# Substitutions in a nanobody against a DUF968 domain-containing protein

The surface this nanobody covered on its target, a DUF968 domain-containing protein, centred on a short, histidine-bearing strand. Helices and loops around it offered a mix of hydrophobic side chains, more histidines and positive charge.

Target sequence: MKAKAVSKHMQRVAALPCCLCGAMPVELHHIREGQGASQRAGDMLVIPLCPACHRGPKGVHGDKTMLRIRKASEMDLLNETLTKVFA

Starting nanobody (VHH): QVQLVESGGGLVQAGGSLRLSCAASGRTDNILEMGWFRQAPGKEREFVAAIDLVEDRTYYADSVKGRFTISRDNAKNTVYLQMNSLKPEDTAVYYCAASDEMYTGDFRPSDFDYWGQGTQVTVSS

Predicted structure:
């Protein structure tokens, strides 16, 4: 399973609002930007997304319209998330 | 790269109990959710129960609430499904599933990345 520090990080991210729309509750999405097919970023590289922004038709698992509206990459959202976790 | 192996299925009389186990091996570090689905003959695979590996929140299909309990053992990468008060309509192949994502409800088979081979549960009247 996960190291203690990784588990605490996941819990801190899960307590944040959706990084695209601000809604609660959130799901956790492992960053896929810059990864090969079938690969995931390391354990710590997660962002909080409500179900609609995560796996809805316009979400990151869908056609990614919500990312385009924000003019943000997954890496931009990761940077925002880490700033909030370590603020 | 993740393997899931179910065990604990079998034949039981209505009103009885079974405990299913699912052991995960391989690259398990990124798994954030594990759960159980079931498929009866001629039906689609349906959600039974899930547990997130972040806060240990548990989720149940309405048809099993109060009768089934999902739990896990962190040290063994193992998830359990305790099935009590079994009914003939619980008869199905039970599949363990896992995901690299954490979800909070509306669990669909497409949300899960890894699947076990399934274990048969048969409940006789």
């Amino acid at each position: 399973m996960k190291a203690k520090a990784v588990s605490k990080h996941m819990q801190r991210v899960a307590a944040l609002p959706c990084c695209l729309c601000g809604a609660m509750p959130v799901e956790l999405h492992h960053i896929r930007e810059g990864q090969g097919a079938s690969q995931r970023a390391g354990d710590m590289l997660v962002i909080p997304l409500c179900p609609a922004c995560h796996r809805g038709p316009k979400g990151v698992h869908g056609d990614k319209t919500m990312l385009r509206i924000r003019k943000a990459s997954e890496m931009d959202l990761l940077n925002e998330t880490l700033t909030k976790v370590f603020a | 790269q993740v393997q899931l192996v179910e065990s604990g299925g079998g034949l039981v009389q209505a009103g009885g109990s079974l405990r299913l186990s699912c052991a995960a091996s391989g690259r398990t570090d990124n798994i954030l959710e594990m759960g159980w689905f079931r498929q009866a003959p001629g039906k689609e695979r349906e959600f039974v129960a899930a547990i997130d590996l972040v806060e240990d929140r548990t989720y149940y299909a309405d048809s099993v609430k109060g009768r089934f309990t999902i739990s896990r053992d962190n040290a063994k990468n193992t998830v359990y499904l305790q099935m009590n008060s079994l009914k003939p309509e619980d008869t199905a192949v039970y599949y363990c599933a896992a995901s690299d994502e954490m979800y909070t409800g509306d669990f669909r088979p497409s949300d899960f990345d890894y699947w076990g081979q399934g274990t048969q549960v048969t409940v006789s009247s």

All structures and outcomes here were computed by a model that scored predicted interfaces, and none was measured. Numbering is sequential along each chain, not by an antibody scheme.

In the starting model, the binder's CDR3 ran along the strand, with M102 pairing backbone to backbone with target L28. Binder E101 reached target H29, R32, H54 and H61, while the later part of the loop gathered around target R55. CDR1 lay against target K2 and H30, and V54 of CDR2 rested on target M10 and Q11. Each variant was made from, and compared with, the best design so far, called the template.

## G105->Q

With G105->Q in CDR3, the variant came out far behind in the prediction. The glycine backbone had hydrogen-bonded to target R55, and with glutamine the binder could not be placed reliably. Glutamine can make the same backbone bond, so the likelier trouble was a long side chain crowding the site or altering the loop.

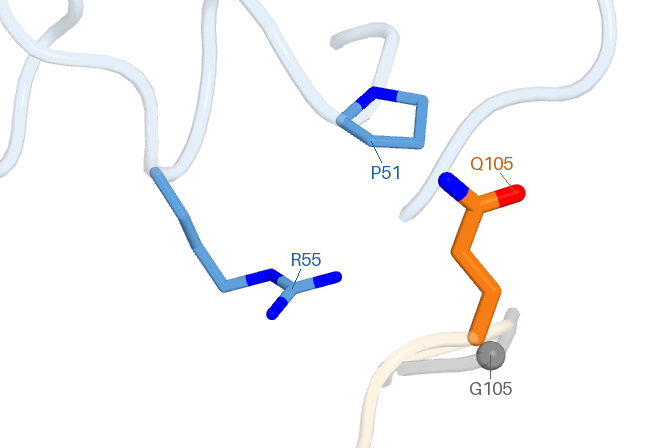
G105->Q is shown near target P51 and R55, with the old side chain gray, the new one orange and target residues blue. Throughout, dashed lines are the polar contacts of just the one model drawn; the text follows the consensus of the predictions, so the two can differ.

## D29->P, D100->E and G105->S

Combining D29->P in CDR1 with D100->E and G105->S in CDR3 gave a variant far inferior by the score. The original residues had made backbone hydrogen bonds to target K2, H30 and R55, respectively, and D100 had a salt bridge to target R40. No dependable complex emerged. Adding a proline and removing a glycine both restrict backbones, but the loss could not be pinned on one substitution.

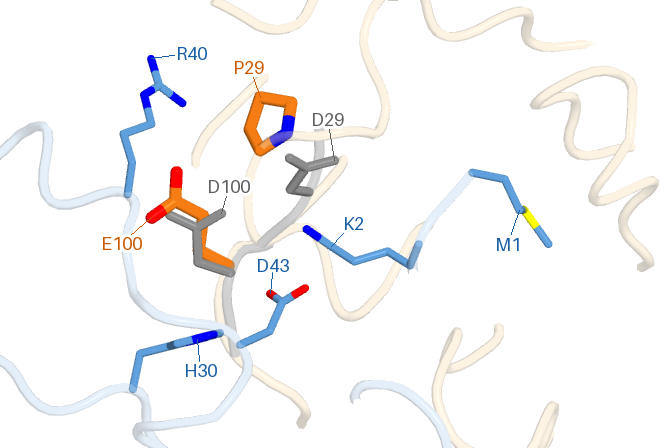
D100->E and D29->P appear with target M1, K2, H30, R40 and D43.

## D111->L

The CDR3 substitution D111->L came out behind the template in the prediction. Aspartate had formed a salt bridge with target R55, whereas leucine only leaned against it. Binder N30 gained a backbone bond to target R40, but I31 lost its bond to target K2, and E101 let go of target H29. Leaving the arginine without a charge partner may have unsettled the wider interface.

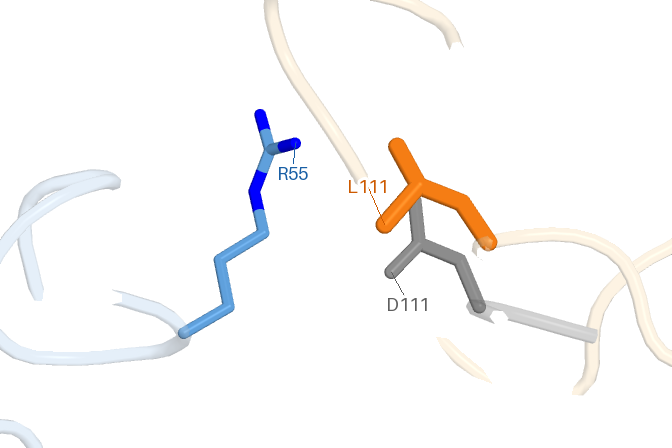
D111->L is drawn beside target R55.

## R108->M

By the score, R108->M in CDR3 was far inferior. The binder's arginine had sat close to target R55, so a neutral residue might have relieved repulsion. Instead, the model found no convincing arrangement of the two proteins. The contacts did not explain this, though the arginine may have helped shape its own loop.

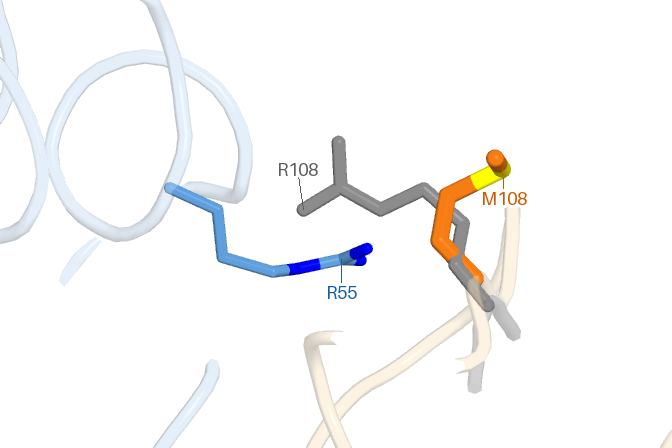
R108->M is shown with target R55.

## I31->L

I31->L in CDR1 finished about level with the template and was not kept. Both residues hydrogen-bonded to target K2 through the backbone, which probably made the branching of the side chain unimportant.

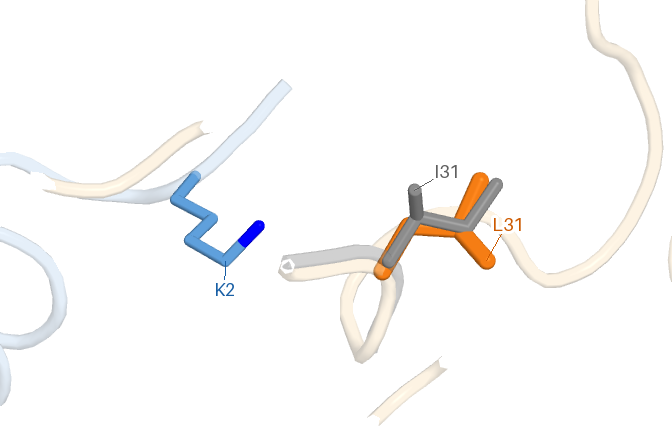
I31->L appears next to target K2.

## D29->N, Y103->T and T104->W

A variant carrying D29->N in CDR1 with Y103->T and T104->W in CDR3 fell far behind in the prediction. Binder D29 had bonded to target K2, Y103 had lain against target E27, H54 and R55, and T104 had also engaged E27. The new binding geometry was uncertain. Removing one ring and adding a larger one next door could have reshaped the centre of the interface, although neither change was tested alone.

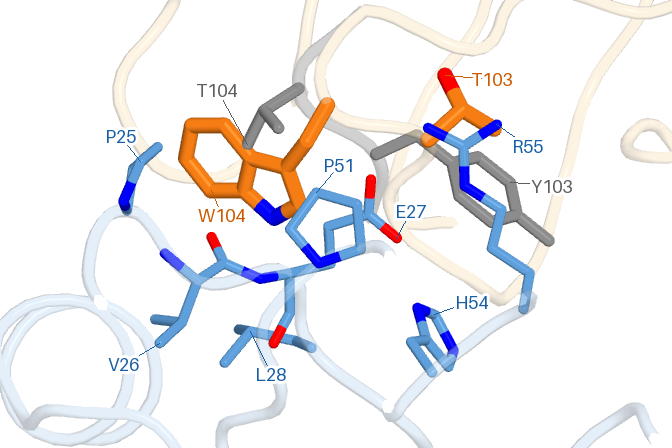
T104->W and Y103->T are laid onto the template's pose near target P25, E27, P51, H54 and R55.

## L32->A, L53->G and Y103->F

Changing all three CDRs, with L32->A, L53->G and Y103->F, proved far inferior by the score. Binder L32 had covered target L28 and H30, L53 had no lasting contact, and Y103 had touched target E27, H54 and R55. The variant yielded no trustworthy pose. Lost hydrophobic packing, a looser CDR2 and the missing tyrosine hydroxyl were all possible causes.

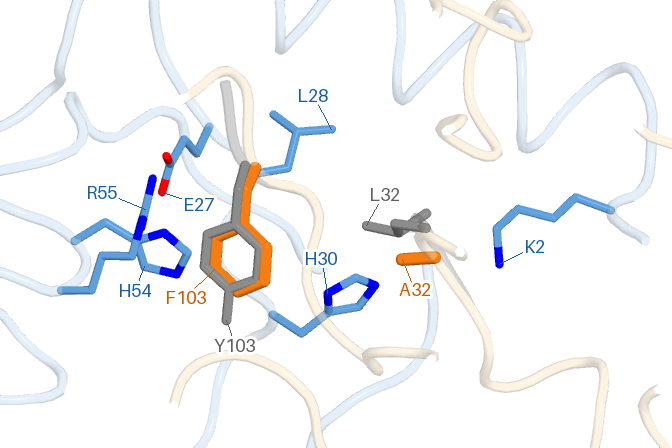
Y103->F and L32->A are drawn among target K2, E27, L28, H30, H54 and R55.

## L53->R

L53->R in CDR2 left the variant behind in the prediction. Neither residue held a consistent contact with the target, so the effect was presumably indirect. Binder E101 gained a hydrogen bond to target H30 but lost its hold on target H29, and binder I31 lost its backbone bond to target K2. The same losses had accompanied D111->L.

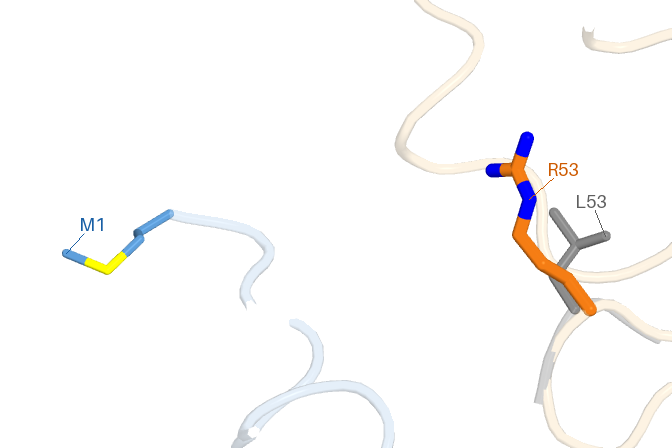
L53->R is shown with target M1.

## T104->I

The T104->I variant, altered in CDR3, came out ahead in the prediction and became the template. Threonine had touched only target E27. Isoleucine kept that packing and the backbone hydrogen bond, and also reached target P25, V26 and P51. Both residues branch at the beta carbon, so isoleucine plausibly preserved the loop's shape while offering more hydrocarbon to a nonpolar patch.

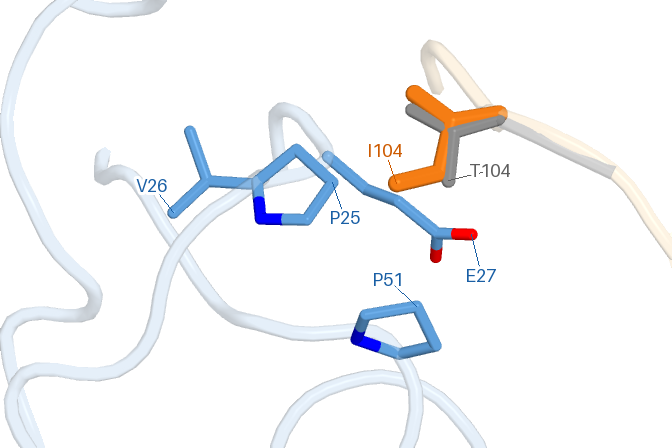
T104->I appears with target P25, V26, E27 and P51.

## I31->L, I104->F and R108->K

Together, I31->L in CDR1 and I104->F and R108->K in CDR3 were far inferior to the new template by the score. The binder shifted, and F104 lay on target A14, E27 and L28, away from the proline patch. Binder L31 lost its bond to target K2, N30 and L32 lost packing on target H30 and L28 respectively, and K108 remained near target R55. Since I31->L had been neutral earlier, the bulky ring or the lysine seemed the likelier cause.

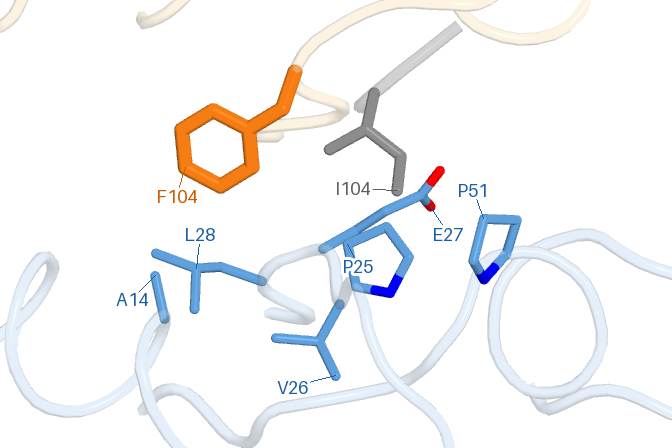
I104->F is drawn with target A14, P25, V26, E27, L28 and P51.

## E101->D

Shortening a CDR3 acid through E101->D made the variant superior by the score, and it was carried forward with I104. Aspartate retained the salt bridge to target R32 and the hydrogen bonds to target H29, H54 and the H30 backbone. It also hydrogen-bonded to target H61, which glutamate had merely rested against, and touched target L28. Elsewhere, binder L32 gained packing on target M10, while D111 lost packing on target R55. The shorter side chain apparently seated the same charge better among the histidines.

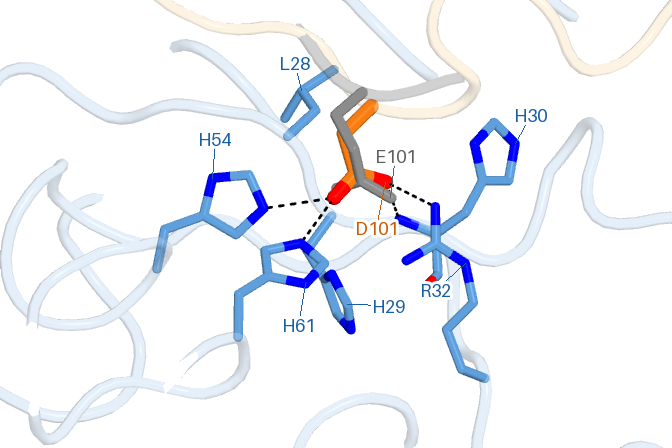
E101->D is shown among target L28, H29, H30, R32, H54 and H61.

## E55->P

In CDR2, E55->P came out behind in the prediction. Glutamate had only grazed target Q11, and proline made no stable contact. The neighbouring binder residue, V54, lost its backbone hydrogen bond and packing with Q11 and picked up target S7. Proline's constrained backbone may have pulled that neighbour out of position.

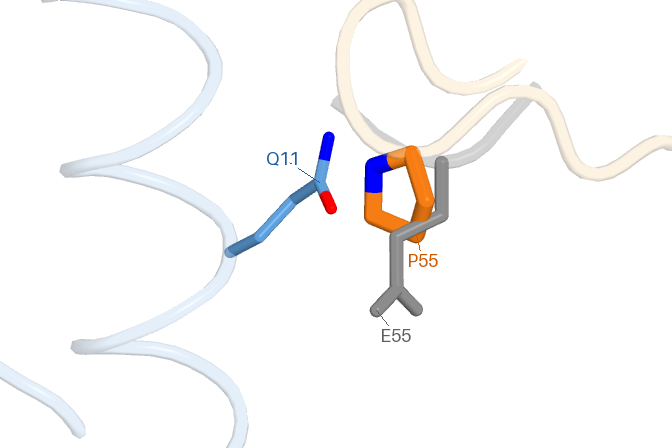
E55->P appears beside target Q11.

## L32->E, D101->S and Y114->E

The score rated L32->E in CDR1, combined with D101->S and Y114->E in CDR3, far inferior. Binder L32 had sat on target M10 and H30, D101 had occupied the histidine site, and Y114 had no regular target partner. The model could not settle on a complex. Putting charge at a hydrophobic contact and removing it from a polar network were both plausible causes, but they could not be separated.

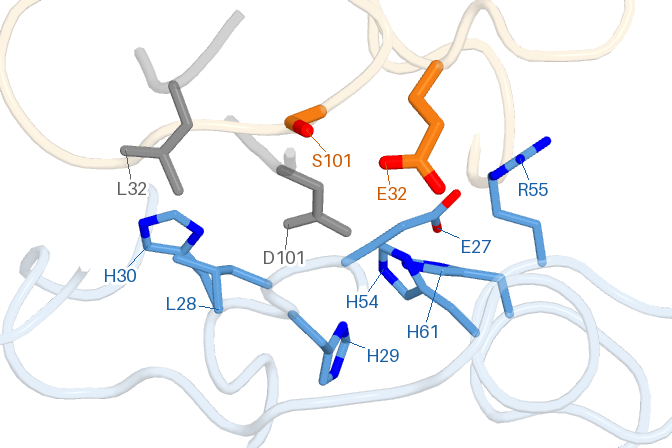
D101->S and L32->E are drawn with target L28, H29, H30, H54 and H61.

## N30->S

N30->S in CDR1 roughly tied in the prediction, so the template stayed. Asparagine had rested on target H30 and, in this template, bonded to the backbone of target D43. Serine only brushed those residues and target K2, suggesting that the asparagine's contacts contributed little.

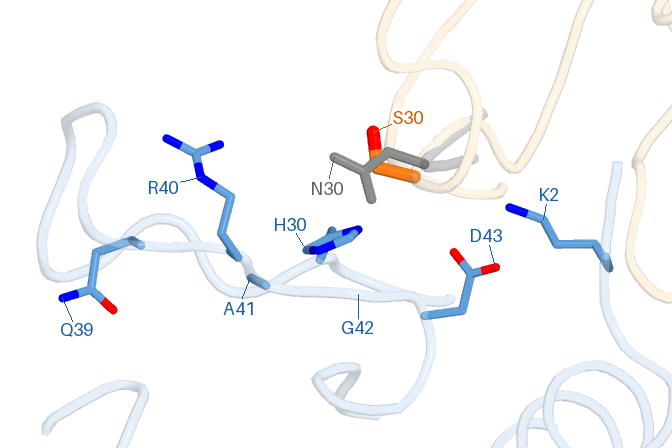
N30->S is shown with target K2, H30 and the loop from Q39 to D43.

## I104->P

The I104->P substitution in CDR3 put the variant far behind in the prediction. Isoleucine had packed against target P25, E27 and P51, with a backbone hydrogen bond to E27. With proline, no reliable placement was found. Although nonpolar, proline lacks a backbone NH and restricts the chain, so it may have broken that bond or bent the loop.

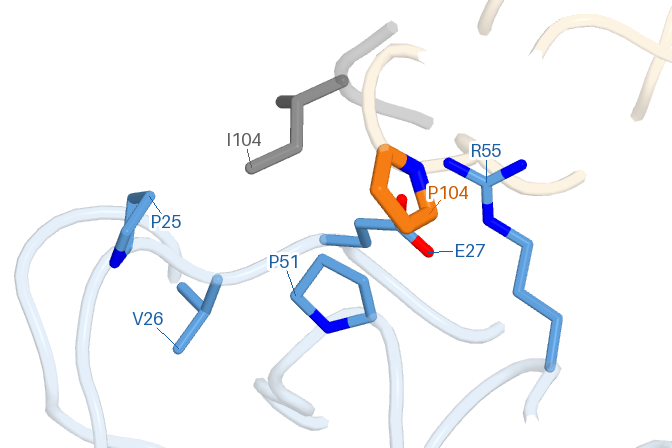
I104->P is overlaid on the template's pose with target P25, V26, E27, P51 and R55.

## D100->E

On its own, D100->E in CDR3 was about even by the score and was not adopted. The backbone bond to target H30 persisted, and glutamate added a salt bridge to target R32. Exposed salt bridges often gain little over contact with water, which may have applied here. The result also hinted that this substitution had not driven the earlier loss with D29->P and G105->S, though the template had since changed.

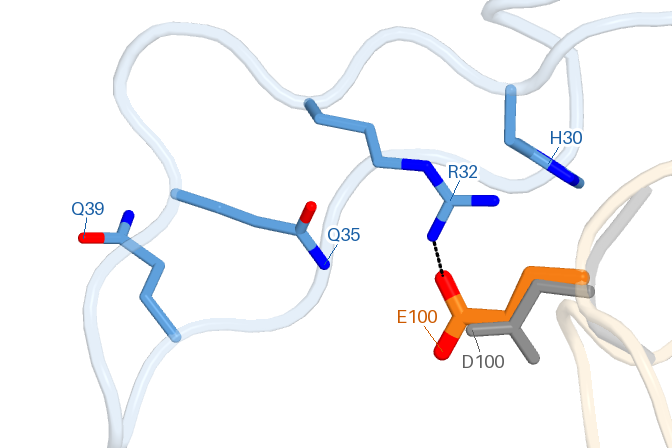
D100->E appears with target H30, R32, Q35 and Q39.

## N30->H, G105->Q and Y114->L

With N30->H in CDR1 plus G105->Q and Y114->L in CDR3, the variant landed far behind in the prediction. Binder N30 had contacted target H30 and D43, G105 had bonded to target R55, and Y114 had lacked a persistent contact. The new pose was too uncertain to read. G105->Q alone had done similar damage and could have sufficed here.

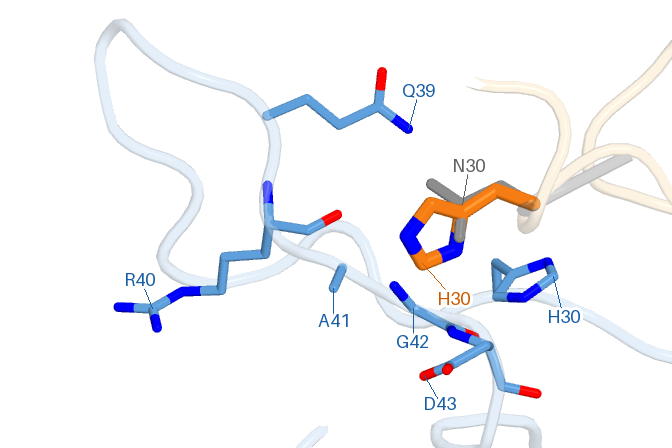
Binder N30->H is laid onto the template's pose beside target H30 and the loop from Q39 to D43.

## E55->F, G105->A and D111->F

E55->F in CDR2, together with G105->A and D111->F in CDR3, came out ahead in the prediction, and all three were kept. Where glutamate had skimmed target Q11, F55 lay against both Q11 and A14 on that helix. Binder A105 preserved the backbone bond to target R55, suggesting there was room for a methyl group.

Binder F111 exchanged its predecessor's salt bridge with target R55 for packing, while binder D106 switched from a backbone bond to a salt bridge with that arginine. This replacement charge partner, or the favourable pairing of an aromatic ring with a cation, might explain the contrast with D111->L. No variant isolated any of the three, so the gain belonged to the set.

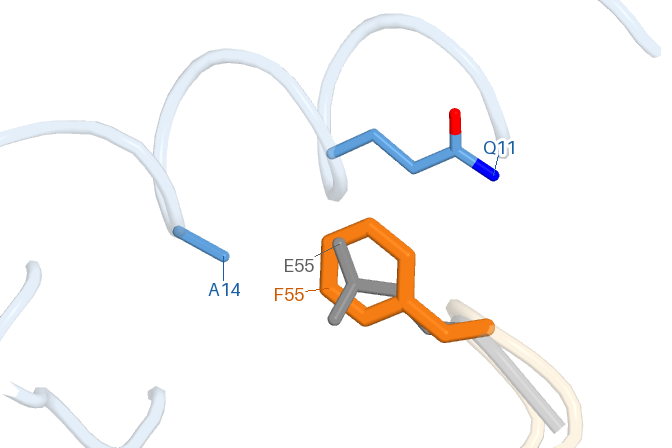
E55->F is drawn with target Q11 and A14.

## The resulting design

The best design carried E55->F, E101->D, T104->I, G105->A and D111->F. It was far superior to the starting nanobody by the score, and its interface was predicted with confidence.

Final sequence: QVQLVESGGGLVQAGGSLRLSCAASGRTDNILEMGWFRQAPGKEREFVAAIDLVFDRTYYADSVKGRFTISRDNAKNTVYLQMNSLKPEDTAVYYCAASDDMYIADFRPSFFDYWGQGTQVTVSS

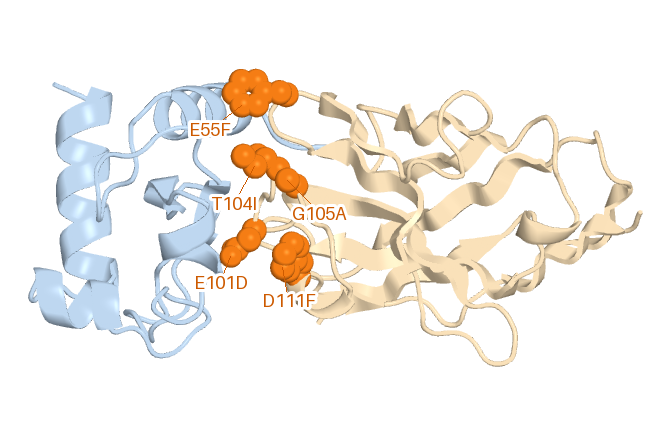
The whole final complex is shown with the target pale blue, the binder pale orange and the side chains that differ from the start as orange spheres.

## What this target wanted from a binder

The predictions favoured a CDR3 whose residues 100 to 105 made backbone bonds to the target's E27 to H30 strand and to its R55. The clearest side-chain preferences were a short acid at binder 101, facing the target's histidines and R32, and isoleucine at binder 104, against target P25 and P51. Binder M102, Y103, L32 and V54 supplied the surrounding packing, though none was varied alone.

Around target R55, the favoured arrangement was glycine or alanine at binder 105, an acid nearby at 106 or 111, and arginine retained at 108. Phenylalanines at binder 55 and 111 were supported only as a set with A105. Conservative changes at binder 30, 31 and 100 made little difference.

The predictions argued against proline at binder 55 or 104, glutamine at 105, methionine at 108, arginine at 53 and leucine at 111. Large aromatics at 104, and replacements of L32 or Y103, appeared only in combinations that fell far behind, so the case for avoiding them was less direct.